Designing a nanobody against relaxosome protein TraY

The target is relaxosome protein TraY from Rahnella: MKKKEVRLIVELPMFYDKFLSESSERSFRTKAKEASIRLQDHLNNSLNSIVPDIKKPGVMITLTVGIPMDFNKKLSICAIINAREKSKEASLRIQDHLSRFSGIASIGRRIN

The starting nanobody, numbered sequentially along its chain, is: EVQLVESGGGLVQAGGSLRLSCVASGITLEGNVVAWYRQPPGNERDWVATILDDIKFYADSVKGRFTVSRDNAKNTLYLQMNSLEPEDTATYYCWDDDYSIWGQGTLVTVSS

A model of the two together, with the target as the first chain:
């Protein structure tokens, strides 16, 4: 049975756009797909972790990020526990992943 | 058509127990993220417990005293509340992530 994807509208500070663009170019993915894989990897490894809201000044960019339903359920649990909207939880997890890893080859295979 | 109905609230002495029920109709609770929240008088709605499959998460304030469970055959979510304290006084709501809906709530009053 094919897994359905859930689409999320995610806002990121422009500060992270450069990192995301460079990473997506190196991996030959779109920015949306790069963000998706980083979010999935983050959820697999940090389901119960508290992700701090470190606000960056400046302009926000918007991405539509698709993730499989299983990961969407993990995101929902994280958003509930952290008392945040799902889109904000996803955004913070993508930001945290970008700040820690220069790339990702696949889920579970981060690049420093 | 899509509805969550809570029941089982009432007046109980401190140290007592109650079991809340949330019967779902028009949706299936199995395989979905479902949660209990509570709203103390004059306060914001706070998360209490979440269940996905057999995985359960609890707010620190209720750990060890409350147990969330689900009966898939009855399409019913339960909250077993033990060692109740006056601070547990609230209207308790069930919530379904898939449809983003709330029940009507059931009032729990814990007297000292």
């Amino acid at each position: 049975m094919k897994k359905k994807e859930v689409r999320l509208i995610v806002e990121l500070p422009m500060f992270y756009d450069k990192f995301l663009s460079e990473s997506s170019e190196r991996s030959f993915r779109t920015k949306a797909k790069e963000a998706s894989i980083r979010l999935q990897d983050h959820l697999n490894n940090s389901l119960n972790s508290i992700v701090p809201d470190i606000k960056k000044p400046g302009v926000m960019i918007t991405l539509t990020v698709g993730i499989p339903m299983d990961f969407n359920k993990k995101l929902s649990i994280c958003a509930i526990i952290n008392a945040r909207e799902k889109s904000k939880e996803a955004s913070l997890r993508i930001q945290d992943h970008l700040s820690r890893f220069s790339g990702i080859a696949s889920i579970g295979r981060r690049i420093n | 058509e899509v509805q969550l109905v809570e029941s089982g609230g009432g007046l109980v002495q401190a140290g007592g127990s109650l079991r809340l029920s949330c019967v779902a109709s028009g949706i299936t609770l199995e395989g979905n993220v479902v949660a209990w929240y509570r709203q103390p008088p004059g306060n914001e709605r706070d998360w209490v417990a979440t269940i996905l499959d057999d995985i359960k998460f609890y707010a620190d304030s209720v750990k060890g005293r409350f147990t969330v469970s689900r009966d898939n055959a009855k399409n019913t979510l339960y909250l077993q509340m033990n060692s109740l304290e006056p601070e547990d006084t609230a209207t308790y709501y069930c919530w379904d992530d898939d449809y983003s809906i709330w029940g009507q709530g059931t009032l729990v009053t814990v007297s000292s």

All structures and outcomes here are computed predictions, not measurements.

Q: Binder V33 in CDR1 rests against target K73, S76 and I77, and binder F57 in CDR2 against target L47, N48, I77 and I81. What do V33→L and F57→L do?

A: They are expected to hurt badly, leaving no reliable binding position. Leucine may crowd the first site or underfill the second.

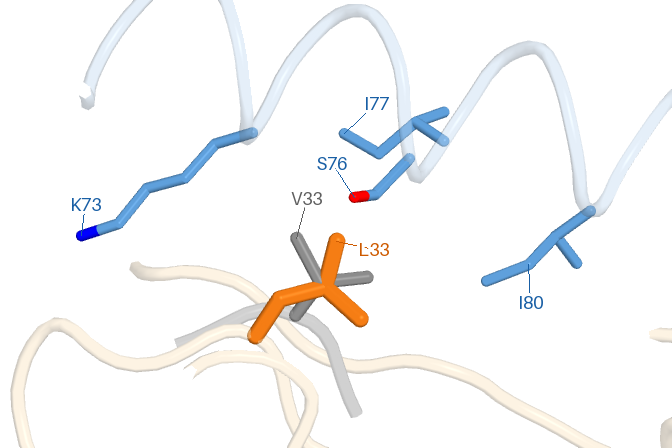
V33→L near target K73, S76, I77 and I80, with the old side chain gray, the new one orange and the target blue. The close-ups each come from a single predicted structure, whose polar contacts are dashed; the text follows the consensus of the predictions, so the two can differ.

Q: Binder T50 grazes target I77 and I80, L52 contacts K73 and I77, and D97 hydrogen-bonds to S76 and pairs with K86. What about V33→A, T50→P, L52→F and D97→F?

A: This step is expected to hurt greatly, and the docking becomes uncertain. Lost valine bulk or aspartate bonds could be responsible.

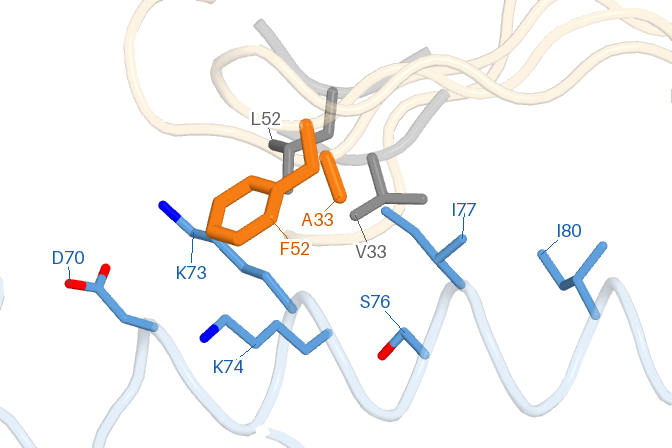
L52→F and V33→A near target K73, S76 and I77.

Q: Binder N32 only brushes target K73. How does N32→T fare with L52→P, F57→M and D97→W?

A: The set is expected to hurt severely, with no dependable complex. Proline might distort CDR2, but three established contact residues change together.

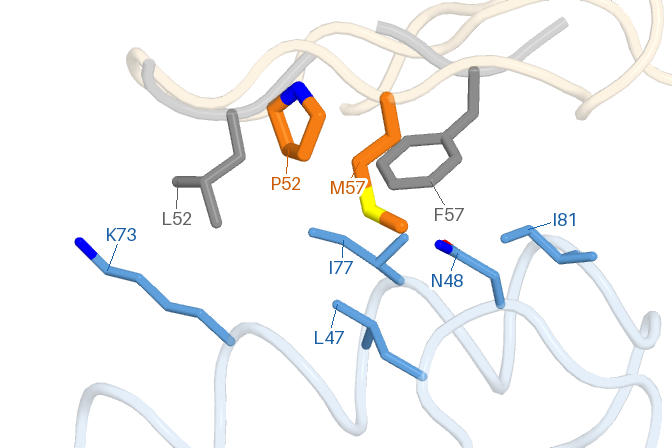
F57→M and L52→P near target L47, K73, I77 and I81.

Q: Binder G31 makes a backbone hydrogen bond to target K73, which V33 also touches. What follows from G31→F and V33→I?

A: Both together are expected to hurt a great deal. The nanobody cannot be placed reliably, perhaps because CDR1 has little room for added bulk.

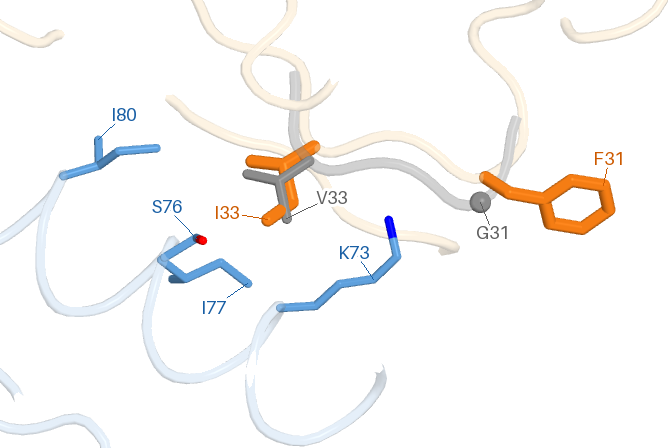
V33→I and G31→F near target K73, S76 and I77.

Q: What if the same CDR1 loop, facing target K73, takes N32→K and V33→T?

A: Again the swaps are expected to hurt badly, and no clear arrangement emerges. The new lysine may repel K73, while threonine puts a hydroxyl where valine offered a nonpolar surface.

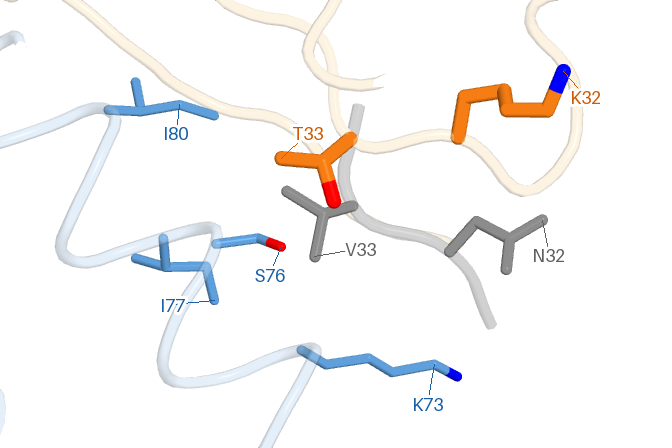
V33→T and N32→K near target K73, S76 and I77.

Q: Binder W95 in CDR3 lies against target I80. What happens when W95→L accompanies G31→E?

A: The pair is expected to hurt. Binder E31 keeps the backbone bond to target K73, D97 gains contact with I80, and D98 forms a salt bridge with K73. L95 has no consistent target contact, so losing the large ring is a plausible cause.

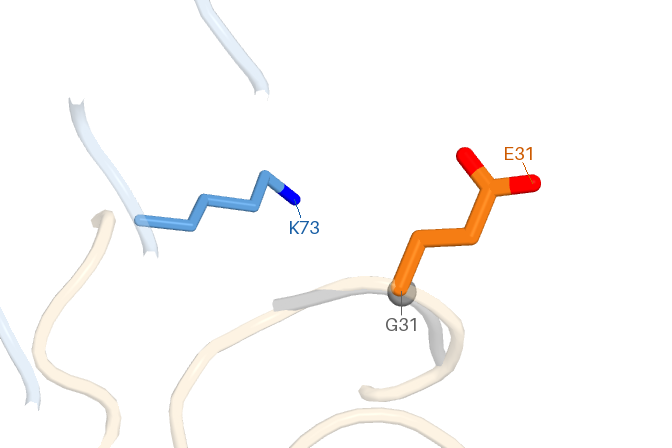
G31→E beside target K73.

Q: The next step alters contacts in every CDR with G31→D, N32→F, F57→T and D97→L. How does it fare?

A: It is expected to hurt heavily, and the binding position is unresolved. Threonine probably covers less of the target's nonpolar surface than phenylalanine, though any of these swaps could contribute.

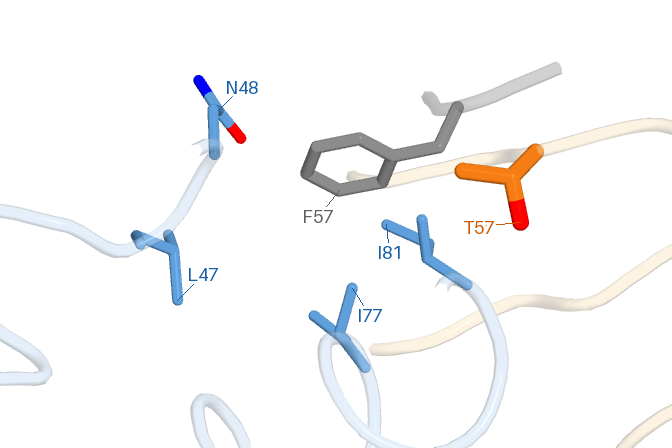
F57→T near target L47, N48, I77 and I81.

Q: What comes of pairing G31→E, at the backbone bond to target K73, with F57→L, beside target I77 and I81?

A: This is expected to hurt badly and yields no trustworthy complex. Since E31 was compatible with docking in step 6, suspicion falls on losing the aromatic ring.

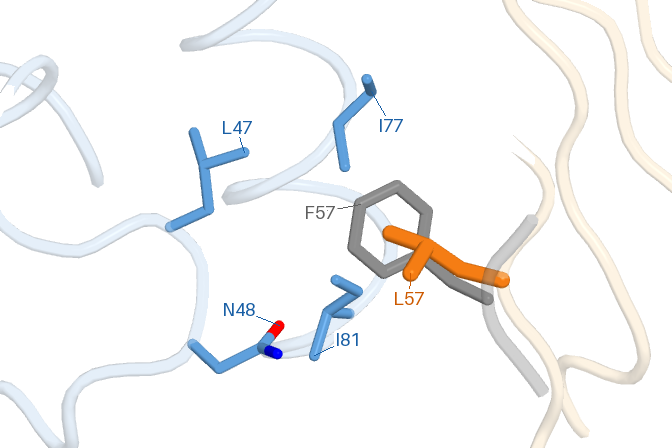
F57→L near target L47, N48, I77 and I81.

Q: Binder T50, L52 and F57 all reach target I77. What do T50→A, L52→H and F57→L achieve?

A: They are expected to hurt greatly, with the docking again in doubt. Smaller or more polar side chains may leave I77 poorly covered.

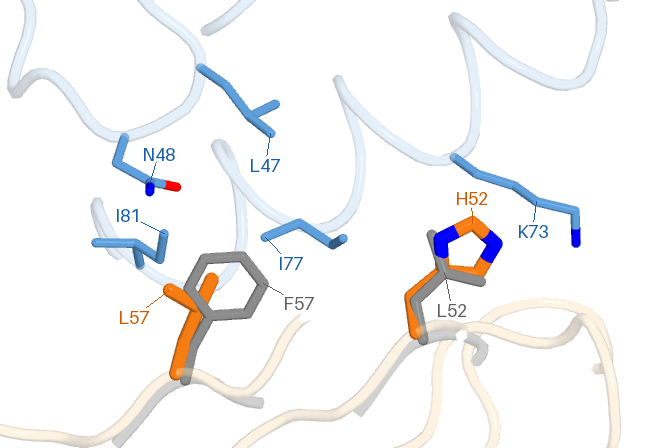
F57→L and L52→H near target L47, K73, I77 and I81.

Q: Back beside target K73, what do the binder swaps G31→S and N32→Q do?

A: They are expected to make little difference, so the starting design remains the current lead. S31 preserves the backbone bond, which needs no particular side chain, and Q32 still only skims K73.

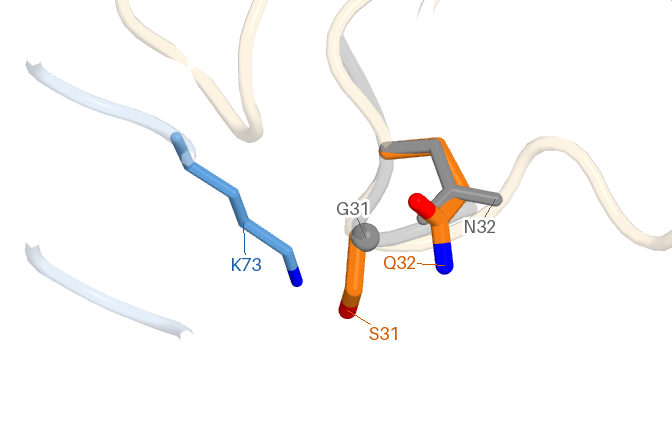
G31→S and N32→Q beside target K73.

Q: Binder L52 contacts target K73 and I77, while T28, D53 and D54 have no lasting target contact. What about T28→S, L52→W, D53→E and D54→E?

A: The set is expected to help and becomes the current lead. Binder W52 meets the same target residues, D97 gains I80, and D98 pairs with K73. Step 6 also had those last gains, so the broad tryptophan ring covering lysine and isoleucine carbons is a likelier explanation, although it is not tested alone.

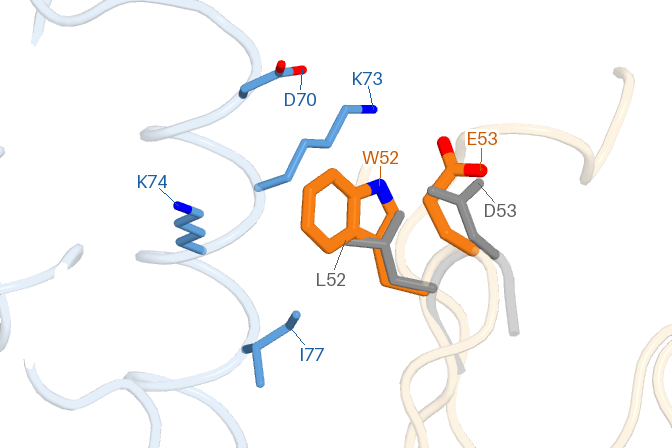
L52→W and D53→E, with target D70, K73, K74 and I77.

Q: Binder D97 now bonds to target S76 and touches I80, and D98 forms its salt bridge with K73. How do D97→E and D98→N fare?

A: They are expected to hurt. Binder E97 keeps the S76 bond and pairs with target K86, and W95 takes up contact with I80. However, neutral N98 hardly reaches K73, and V33 loses S76. The missing charge at 98 may outweigh the gains.

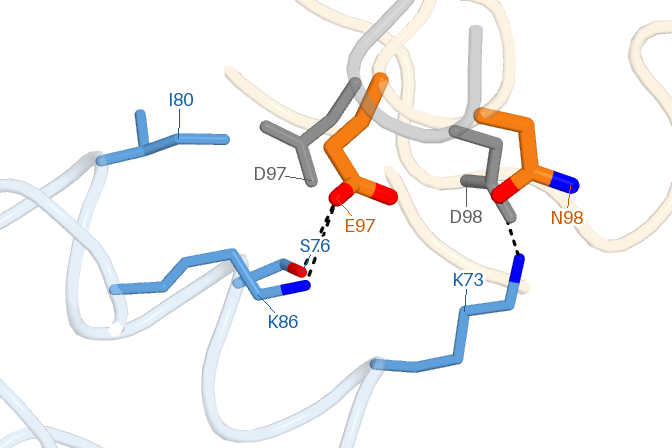
D97→E and D98→N near target K73, S76, I80 and K86.

Q: Binder G31 bonds to target K73, T50 grazes I77 and I80, and D97 meets S76 and I80. What follows from G31→L, T50→Y and D97→T?

A: These are expected to hurt severely. The nanobody shifts, L31 loses target K73, and V33 trades its usual partners for I80. Binder Y50 and Y37 also meet I80, while T97 reaches A79, I80 and R84 through K86. Bulky tyrosine may push the binder off its earlier seat, and the new contacts apparently cannot compensate.

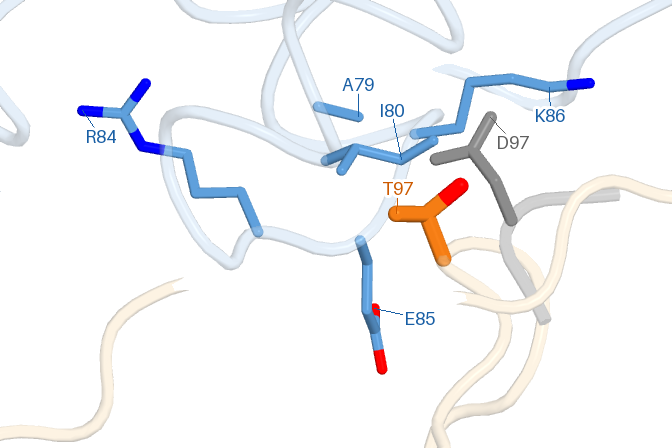
D97→T near target A79, I80, R84, E85 and K86, with the old binder laid onto the new pose.

Q: What about N32→P, F57→T and D97→A, at binder positions facing target K73, I81 and S76, respectively?

A: The combination is expected to hurt badly, leaving no credible placement. As in step 7, removing the ring at 57 is one suspect, and proline could also bend CDR1.

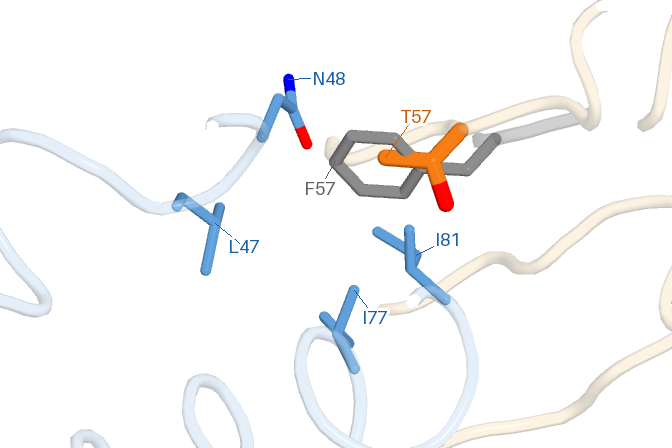
F57→T near target L47, N48, I77 and I81.

Q: Neither binder V34 in CDR1 nor S100 in CDR3 stays in contact with the target. What do V34→L and S100→K do?

A: They are expected to help, and both enter the current lead. Neither new residue engages the target, though binder T50 settles against target I77. The effect may be indirect, as the contacts do not really explain it.

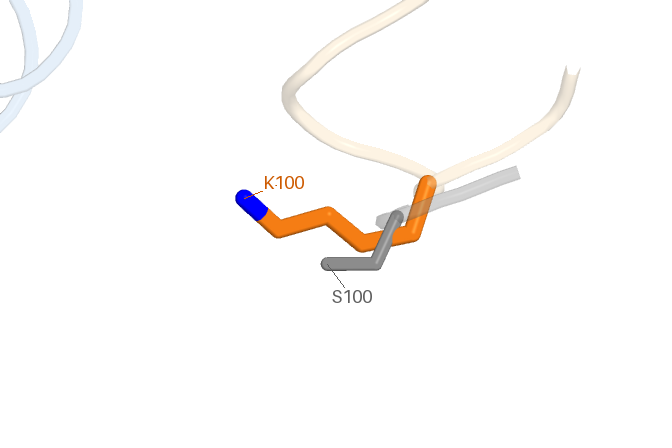
S100→K, with no target residue close enough to draw.

Q: Binder T50 now touches target I77, I55 brushes L47 and I77, and D97 meets S76 and I80. How do T50→P, I55→L and D97→N fare?

A: Together they are expected to help and are carried forward. Binder P50 sits against target I80 and I81, L55 fits against L47 and I77, and framework W47 gains a hydrogen bond to the I81 backbone. N97 keeps I80 but loses the S76 bond. Better nonpolar coverage probably pays for that loss. P50 also appeared in step 2, so its companions evidently matter.

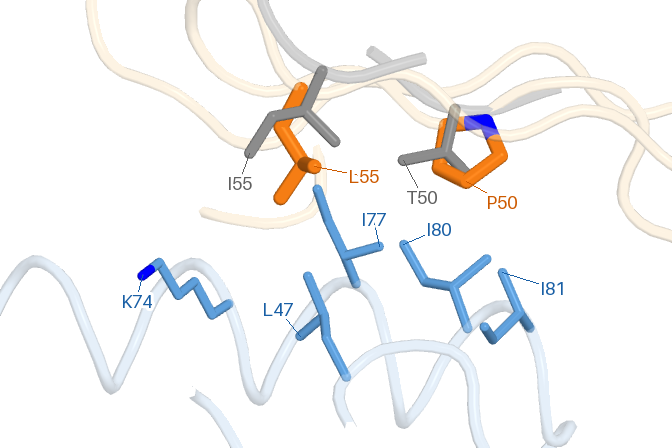
T50→P and I55→L near target L47, I77, I80 and I81.

Q: Binder W52 now spans target D70, K73, K74 and I77, L55 touches L47 and I77, F57 keeps its original partners, and S28 has none. What about S28→T, W52→L, L55→I and F57→Y?

A: This step is expected to hurt. Binder Y57 hydrogen-bonds to target N48 but loses L47. L52 loses D70 and I77, I55 loses I77, V33 loses S76, and P50 loses I81. The new bond seems unable to offset the thinner coverage.

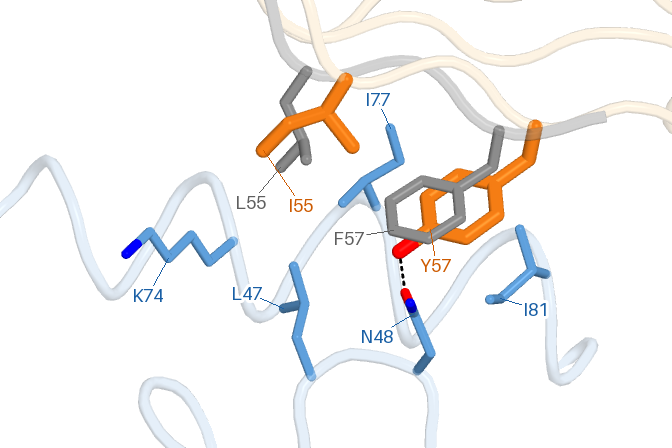
F57→Y and L55→I near target L47, N48, I77 and I81.

The best design comes from step 16 and is predicted to be far better than the start: EVQLVESGGGLVQAGGSLRLSCVASGISLEGNVLAWYRQPPGNERDWVAPIWEELKFYADSVKGRFTVSRDNAKNTLYLQMNSLEPEDTATYYCWDNDYKIWGQGTLVTVSS

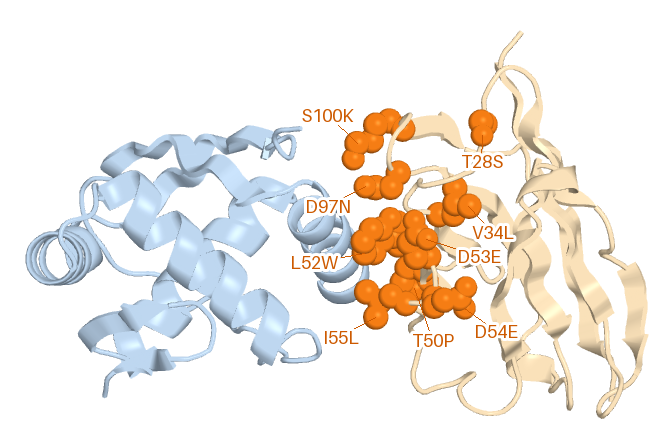
The final complex, with the target pale blue, the binder pale orange and the changed side chains as orange spheres.

The predictions favor nonpolar coverage of target I77, I80 and I81 on the helical face and L47 in the nearby loop. On the binder, that means large aromatics at W47, W52 and F57, compact P50, and leucine at 55, with N97 also touching I80. Target K73 is best served by a backbone bond from small G31, contact with V33 and W52, and a salt bridge from acidic D98.

The predictions argue against replacing V33 or F57, shrinking W52 or W95, neutralizing D98, or adding bulk at 31 and 50. Every design with such a change fares worse, though always alongside other swaps, so each warning remains an inference.